Substitutions in a 69-residue minibinder against a bacterial GreA/GreB C-terminal domain protein

The target is the transcription elongation factor GreA/GreB C-terminal domain-containing protein, from Bacteria.

Target sequence: MSRAFTKEDGDPDDDGLPERPVPLGPNPVTESGLAALKAKVETLKAELKDPARGKRAVERDLRYFEVRLKTAELTLPGEPGVVRFGSTVELAGPEGARRVRIVGHDEADAEAGLLSWTSPLADALLGKSAGAEVRLGPSRLKVLSVSGA

Starting binder sequence: QRLLTEEEFDPSYARTEFNNQLGSPDPAAARARLREALARQGVSAELFERALRELLRHAPPWYPGFEDQ

A model of the two together, with the target as the first chain:
């Protein structure tokens, strides 16, 4: 039997596991986001040596993160004062002040205050300056400050 | 397409998709989009509900969004 007759045995797409969709559009990342993507790729490669969750699932995730790393565009914060990608924004809301940083899709972490640039809240904040108000559902949030880090 | 087993499921994927929808003005629509996205990845309804419950426990309370507990 030639390898052509046995390619189904090694075909990574034959087990019916769906591909992880890659977000459309630009892939801006922060400095720490780029480092995290690199680390994730290395972690997945190491996991393939003894994949507790199954080789196919690890390979699927590795394909996703390799594309994300390849398309990553390191995007440094702009000048302070206007909310852009990478800005740190201090917000006042009903429960007091909070700090968020506008980050890439794969960096989002609400508990850590890392807000994806494509999230609904980030969409409302982009382009705003200190003193602006934005709505978030029933709440009003006020931009207290905008810094470049 | 087949479903992921519990061992195959990496909960960090659900966390990333959840975090990208926080602050939605329409929580029911945001929850439906998350369910659809995870279903496309082979995540069963049972795994989705368990993952979402854990994510909601850790969400900041001032982040209106997925309020279905």
């Amino acid at each position: 039997m030639s390898r052509a007759f046995t390619k189904e045995d090694g075909d990574p797409d034959d087990d019916g596991l769906p591909e992880r969709p890659v977000p459309l559009g630009p892939n801006p990342v922060t400095e720490s986001g780029l480092a995290a993507l690199k680390a994730k790729v290395e972690t997945l490669k190491a996991e393939l040596k003894d994949p507790a969750r199954g080789k196919r699932a690890v390979e699927r995730d590795l394909r996703y993160f390799e594309v994300r790393l390849k398309t990553a565009e390191l995007t440094l914060p702009g000048e302070p004062g206007v909310v852009r990608f990478g800005s740190t924004v201090e917000l006042a809301g009903p429960e007091g002040a909070r700090r968020v940083r506008i980050v890439g899709h794969d960096e989002a972490d609400a508990e850590a205050g890392l807000l994806s640039w494509t999230s609904p809240l980030a969409d409302a904040l982009l382009g705003k300056s200190a003193g602006a108000e934005v709505r978030l559902g029933p709440s009003r949030l006020k931009v207290l400050s905008v810094s470049g880090a | 397409q087949r479903l992921l087993t519990e061992e195959e499921f990496d909960p960090s994927y659900a966390r990333t998709e959840f975090n990208n929808q926080l602050g939605s003005p329409d929580p029911a629509a945001a929850r439906a989009r998350l369910r659809e996205a995870l279903a496309r990845q082979g995540v069963s309804a049972e795994l989705f509900e368990r993952a979402l419950r854990e994510l909601l426990r850790h969400a900041p309370p001032w982040y209106p969004g997925f309020e279905d507990q």

Structures and outcomes alike are computed here, not measured: variants are compared by how good their modelled interfaces look, and nobody has shown that any of them binds.

The first variant carries one substitution in helix 1 of the binder, N20→R. It is predicted to destabilize the complex strongly, so the starting design remains the incumbent. In that design the binder's N20 hydrogen-bonds to the target's H105, through both its backbone and its side chain, and to S116. With R20 the model no longer settles on a reliable placement. A likely reason is size: arginine is much longer than asparagine and carries a charge.

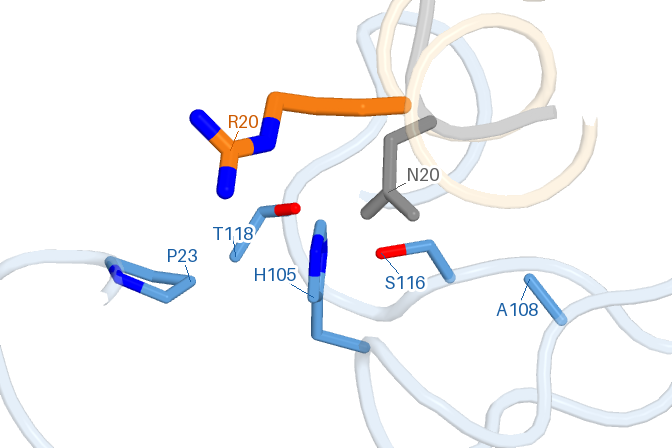
The N20→R substitution, with the old side chain in gray, the new one in orange and target residues, including H105, S116 and T118, in blue. The close-ups each come from a single predicted structure, whose polar contacts are dashed; the text follows the consensus of the predictions, so the two can differ.

The next variant combines N19→K in helix 1 with G23→A and W62→Y in loops. Predicted binding is greatly reduced, and the incumbent stays. The binder's N19 hydrogen-bonds to the backbone of the target's A108 and A110, G23 only grazes P120 and L136, and W62 lies against R98 and V100. No dependable pose remains for the variant. The three changes arrive together, so none can be singled out.

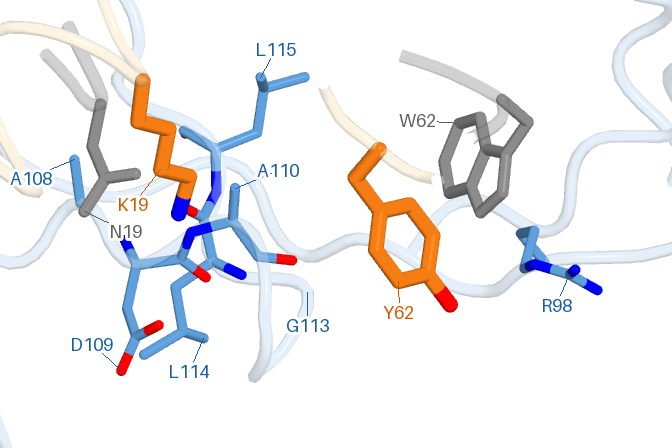
N19→K and W62→Y laid onto the earlier design's pose, near target residues R98, A108, D109 and A110.

Now E7→R and E8→I, in the binder's first loop, join N19→P in helix 1. This variant is a far poorer predicted binder, and the incumbent is kept. E7 lightly touches the target's A52 and R53, while E8 rests on A57. The model cannot place the variant with confidence. Proline is generally a poor fit inside a helix, which may contribute, but the loop changes could matter as much.

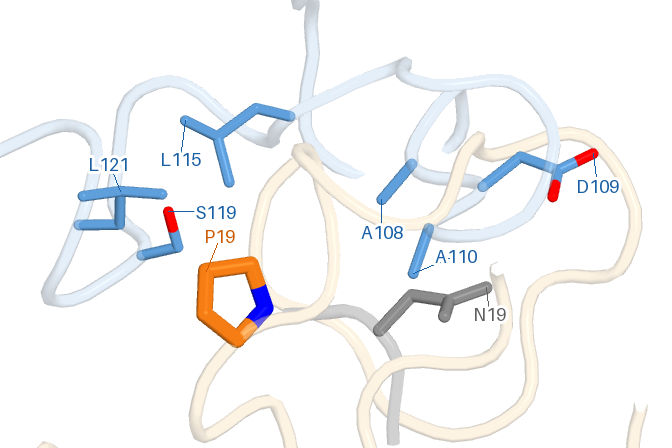
N19→P laid onto the earlier design's pose, near target residues A108, D109 and A110.

Two conservative loop substitutions follow, E8→Q and D10→E. Together they are predicted to weaken binding, though less drastically than the variants so far, and the incumbent holds. Q8 keeps its contact with the target's A57. E10 still touches R53 but loses the salt bridge that D10 makes with K40, and the binder's R2 loses a hydrogen bond to the backbone of D15. Glutamate has the same charge as aspartate but is longer, so the lost salt bridge may reflect a length mismatch.

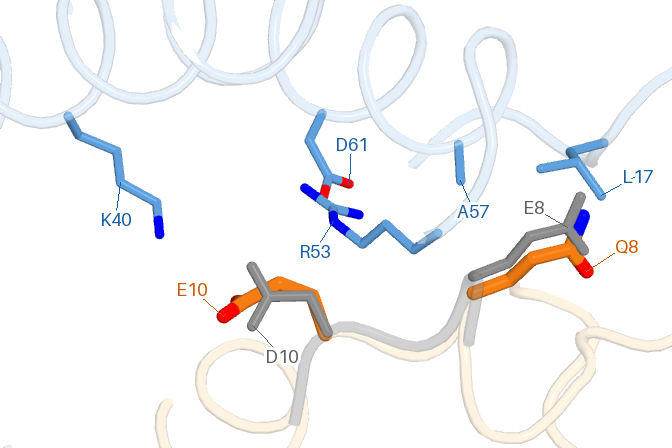
D10→E and E8→Q, near target residues K40, R53, A57 and D61.

The next variant has N20→M in helix 1, H58→E in helix 3 and P64→D in a C-terminal loop. It is predicted to destabilize the complex strongly, and the incumbent is unchanged. Methionine cannot replace the side-chain hydrogen bonds N20 makes to the target's H105 and S116. H58 sits beside E111, where a glutamate would bring like charges together, and P64 rests on L136. Any of these could contribute to the loss of a trustworthy pose.

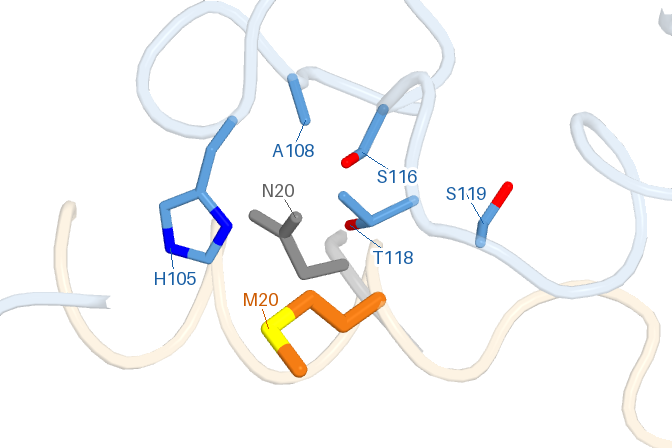
N20→M, near target residues H105, A108, S116 and T118.

Helix 1 then takes two substitutions, T16→V and N19→E. The variant is a better predicted binder than the incumbent and replaces it, so both changes are carried forward. V16 still lies against the target's H105. E19 keeps contact with A108, D109 and A110 and hydrogen-bonds to the backbone of the last two, despite the like charge of D109. Elsewhere, the binder's E17 gains a hydrogen bond to H105 and R15 gains one to the backbone of A108, while Q41 loses one to the backbone of the target's E19. The pair is tested only together, so the gain cannot be divided between them.

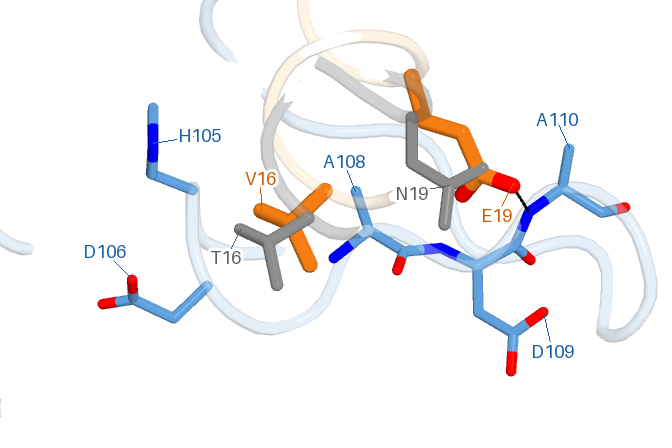
N19→E and T16→V, near target residues H105, A108, D109 and A110.

A single loop substitution comes next, P61→E. It is predicted to stabilize the complex, and the variant becomes the incumbent. P61 merely brushes the target's E95. E61 instead packs against R98 and forms a hydrogen bond to it through its own backbone. The neighboring W62 also gains contacts with A110 and L121, although the binder's P60 and Y63 both lose theirs with A110. An acidic side chain beside a basic one plausibly helps.

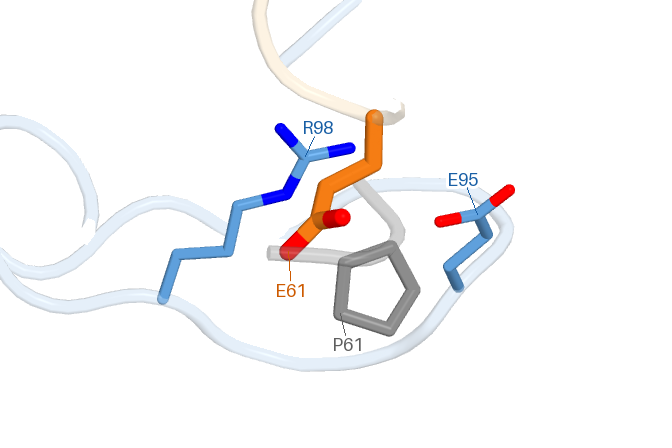
P61→E, near target residues E95 and R98.

L4→I in the first loop is paired with N20→F in helix 1. Predicted binding falls sharply, and the incumbent stays. L4 packs against the target's L17, and N20 now hydrogen-bonds to T118 as well as H105 and S116. Phenylalanine's side chain cannot form such hydrogen bonds, which may matter here, but the variant has no reliable pose and L4→I is not tested separately.

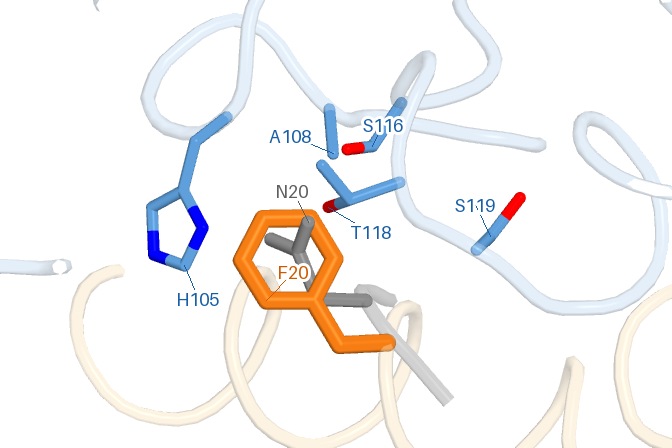
N20→F laid onto the earlier design's pose, near target residues H105, S116 and T118.

The next substitution, A32→R, lies in helix 2. Predicted binding is essentially unchanged, and the incumbent is retained. Neither A32 nor R32 makes a lasting contact with the target, which fits the flat result. The binder's Q1 picks up a contact with P18, with no visible benefit.

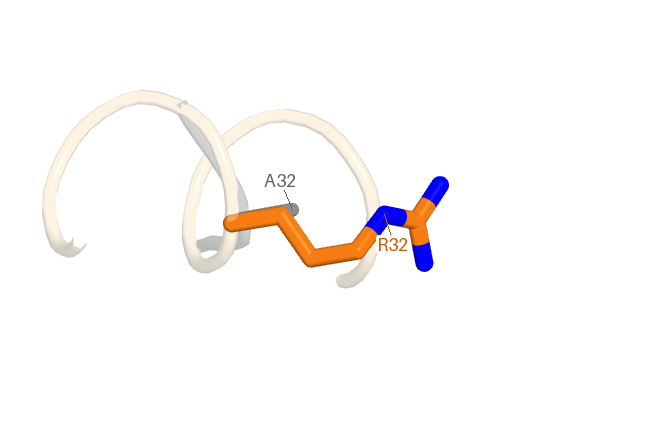
A32→R, with no target residue close enough to be drawn.

Two loop positions now receive leucine, D10→L and G23→L. The variant is expected to have much lower affinity, and the incumbent remains. D10 sits near the target's D61, and G23 makes slight contact with P120, L121 and L136. No credible placement survives. Leucine is far bulkier than glycine, so crowding at position 23 is possible, but the loss of charge at position 10 cannot be excluded.

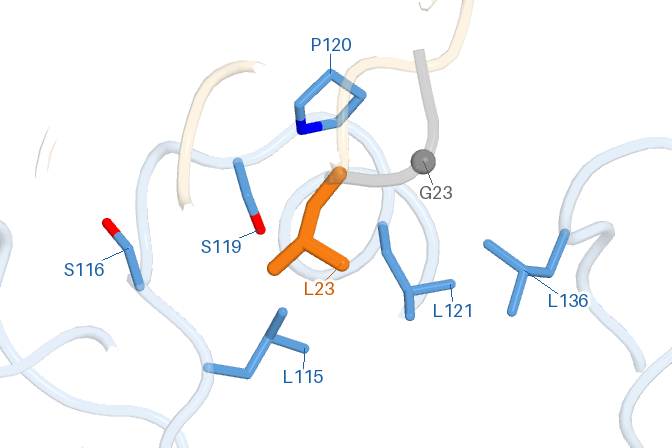
G23→L laid onto the earlier design's pose, near target residues P120, L121 and L136.

E8→R is tried alone, in the first loop. It is predicted to weaken binding severely, and the incumbent stays. Yet R8 touches the target's L17 and A57 and forms backbone hydrogen bonds to R53 and R60. The binder's L4 does lose its contact with L17. The contacts alone do not account for so large a drop; a positive charge placed near two target arginines may be part of it.

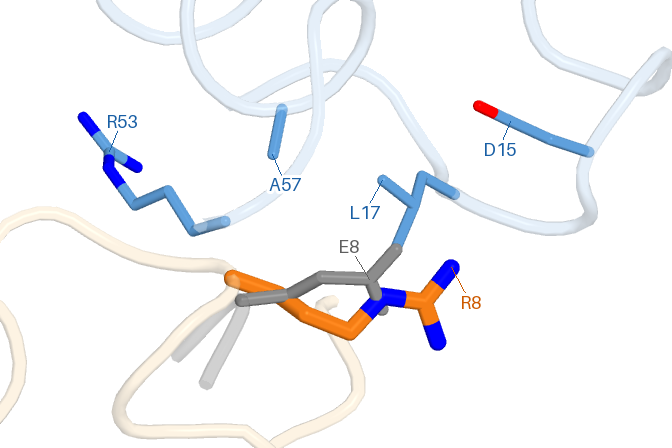
E8→R, near target residues D15, L17, R53 and A57.

N20→I is also tested alone. The variant is a much poorer predicted binder, and the incumbent is kept. Isoleucine's side chain cannot form the hydrogen bonds that N20 makes to the target's H105, S116 and T118, and the model finds no convincing pose without them. Lost polarity is the likeliest explanation.

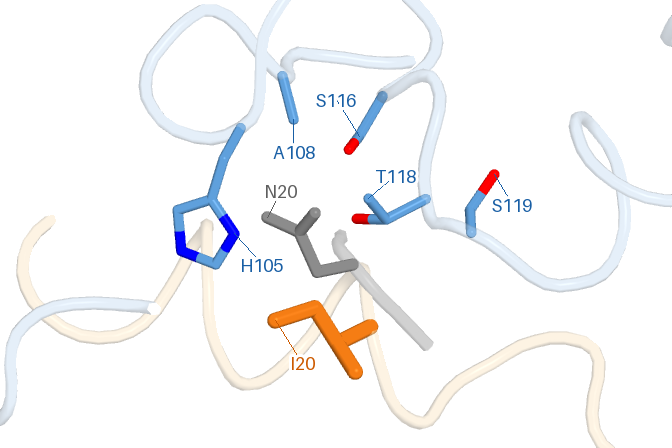
N20→I laid onto the earlier design's pose, near target residues H105, S116 and T118.

L4→V and E8→P change the first loop together. They are predicted to destabilize the complex strongly, leaving the incumbent in place. V4 has no steady contact with the target, whereas L4 packs against L17; valine is shorter and may not reach. P8 gives up its contact with A57 for a backbone hydrogen bond to R60. Farther away, the binder's R15 and E61 lose their hydrogen bonds to A108 and R98. The two substitutions cannot be separated.

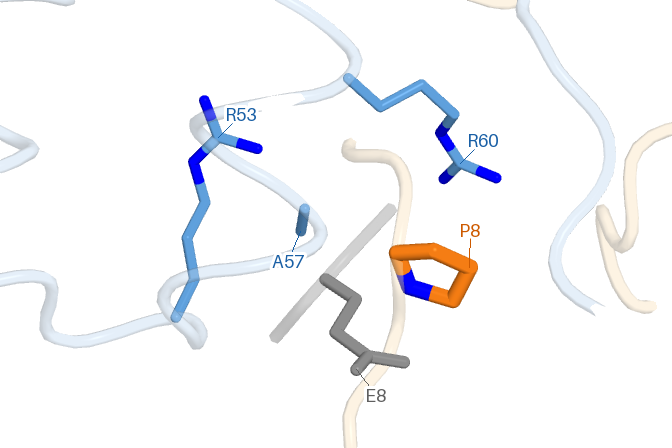
E8→P, near target residues R53, A57 and R60.

The following variant carries E7→Y in the loop, with Y13→M and N20→Q in helix 1. Its predicted binding is greatly reduced, and the incumbent stands. Y13 packs against the target's R20, a contact at risk once the aromatic ring is gone. Glutamine keeps asparagine's amide but is longer. The pose is unreliable, and the result belongs to all three changes.

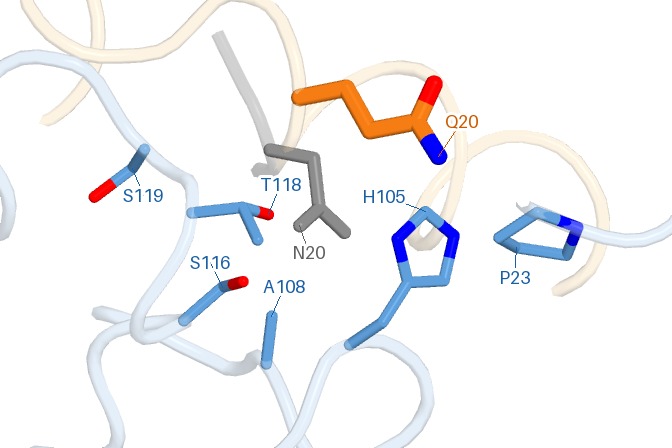
N20→Q laid onto the earlier design's pose, near target residues H105, S116 and T118.

R15→Q in helix 1 is combined with S24→E and W62→Y in loops. The variant is expected to bind far less well, and the incumbent holds. R15 hydrogen-bonds to the backbone of the target's A108, S24 scarcely meets P120, and W62 now covers R98, V100, A110, L121 and L136. Tyrosine has a smaller ring system than tryptophan and may cover less of that surface, but no confident pose shows which change does the damage.

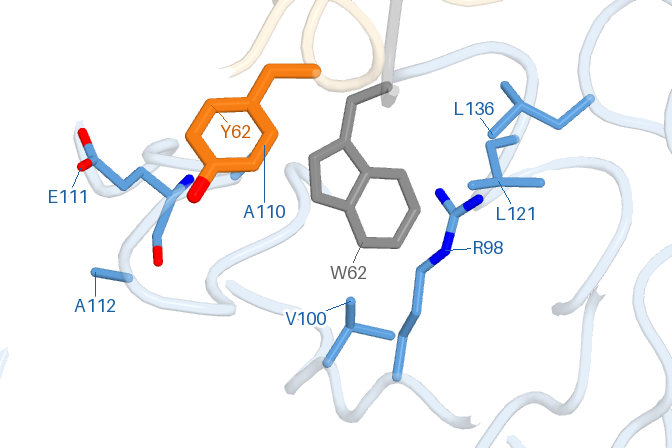
W62→Y laid onto the earlier design's pose, near target residues R98, V100, A110, L121 and L136.

E17→M, in helix 1, stands alone. It is predicted to destabilize the complex strongly, and the incumbent is unchanged. E17 hydrogen-bonds to the target's H105. Methionine is nonpolar and uncharged, so it probably cannot replace that interaction, and the modelled complex loses its dependable arrangement.

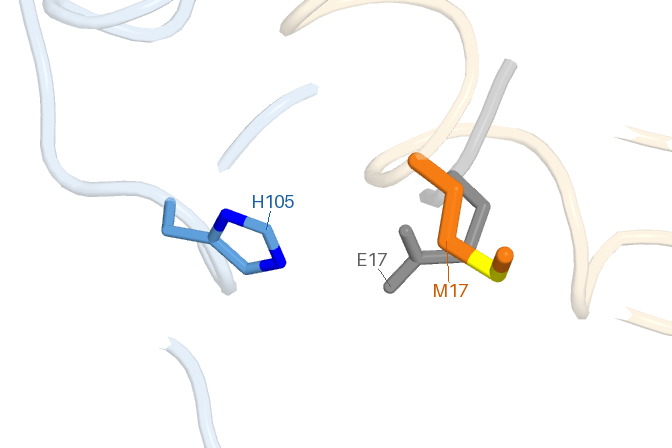
E17→M laid onto the earlier design's pose, near target residue H105.

L4→E and S24→N alter two loops. This variant is a far poorer predicted binder, and the incumbent remains. A charged glutamate is a poor match for the target's L17, where L4 makes a greasy contact; S24 contributes little beyond a light touch on P120. Position 4 is the more natural suspect, though the pair is not separated and the pose is uncertain.

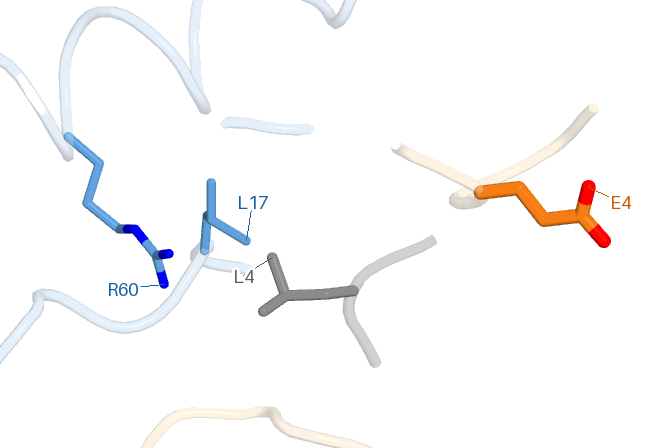
L4→E laid onto the earlier design's pose, near target residues L17 and R60.

W62→F now isolates the tryptophan position. The substitution is predicted to weaken binding, a plain loss but not a collapse, and the incumbent stays. F62 still packs against the target's R98 and A110 but gives up V100, L121 and L136. The binder's E61 also loses its backbone hydrogen bond to R98, while E19 gains a hydrogen bond to the backbone of D109. The smaller ring probably covers too little of the surface.

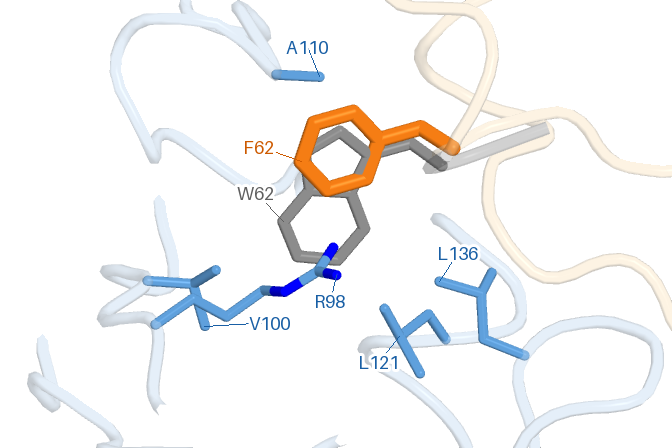
W62→F, near target residues R98, V100, A110, L121 and L136.

The last variant combines Q21→V in helix 1, R40→N in helix 2 and H58→R in helix 3. Predicted binding is improved, and all three substitutions enter the design. R58 keeps its contact with the target's E111 and adds a salt bridge, a sensible pairing of opposite charges. Positions 21 and 40 only skim P120 and P18, before and after. The binder's R2 also gains a hydrogen bond to the backbone of D15. R58 offers the clearest reason for the gain, but the three changes are not tested apart.

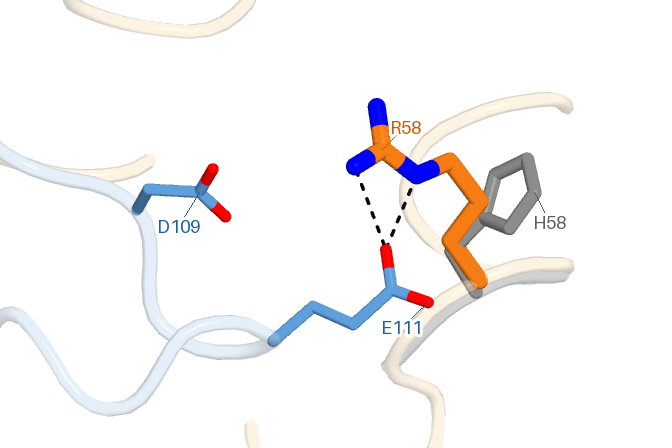
H58→R, near target residues D109 and E111.

This last variant is the overall best, and is predicted to bind far better than the starting design. It carries T16→V, N19→E, Q21→V, R40→N, H58→R and P61→E.

Final binder sequence: QRLLTEEEFDPSYARVEFENVLGSPDPAAARARLREALANQGVSAELFERALRELLRRAPEWYPGFEDQ

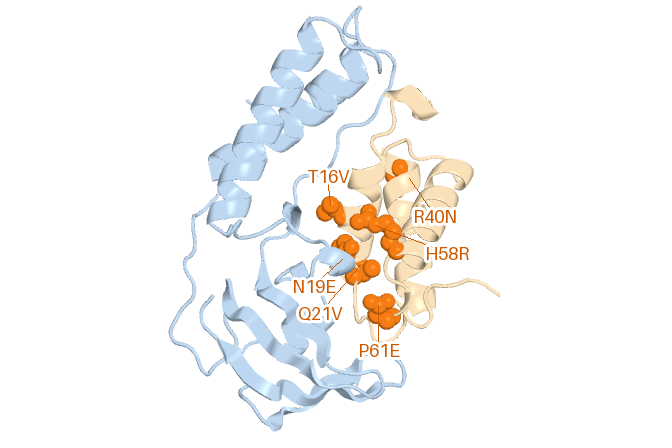
The whole final complex, with the target in pale blue, the binder in pale orange and the side chains that differ from the start as orange spheres.

What does this target want from a binder? The predictions favor a small polar side chain at position 20, facing the target's H105, S116 and T118. All five replacements for N20 fare far worse, two of them as single changes, so asparagine is best left alone. Position 17 favors an acidic residue that can hydrogen-bond to H105; methionine there is strongly disfavored.

Position 62 favors a broad aromatic. Tryptophan spans R98, V100, A110, L121 and L136, phenylalanine alone is worse, and tyrosine appears only in poor combinations. Beside it, glutamate at position 61 suits R98. Arginine at position 58 probably suits E111, and glutamate at position 19 appears compatible with the A108 to A110 stretch, but both improvements come from combined changes.

In the first loop, the evidence favors keeping L4 against L17, E8 near A57 and D10 near K40. Only E8→R is tested alone there, so the case for L4 and D10 is less certain. Helix 2 at position 32 faces no target residue, and changing it gains nothing. What the predictions advise against is trading the polar contacts around H105 for greasy or oversized side chains, shrinking W62, and placing a positive charge at position 8.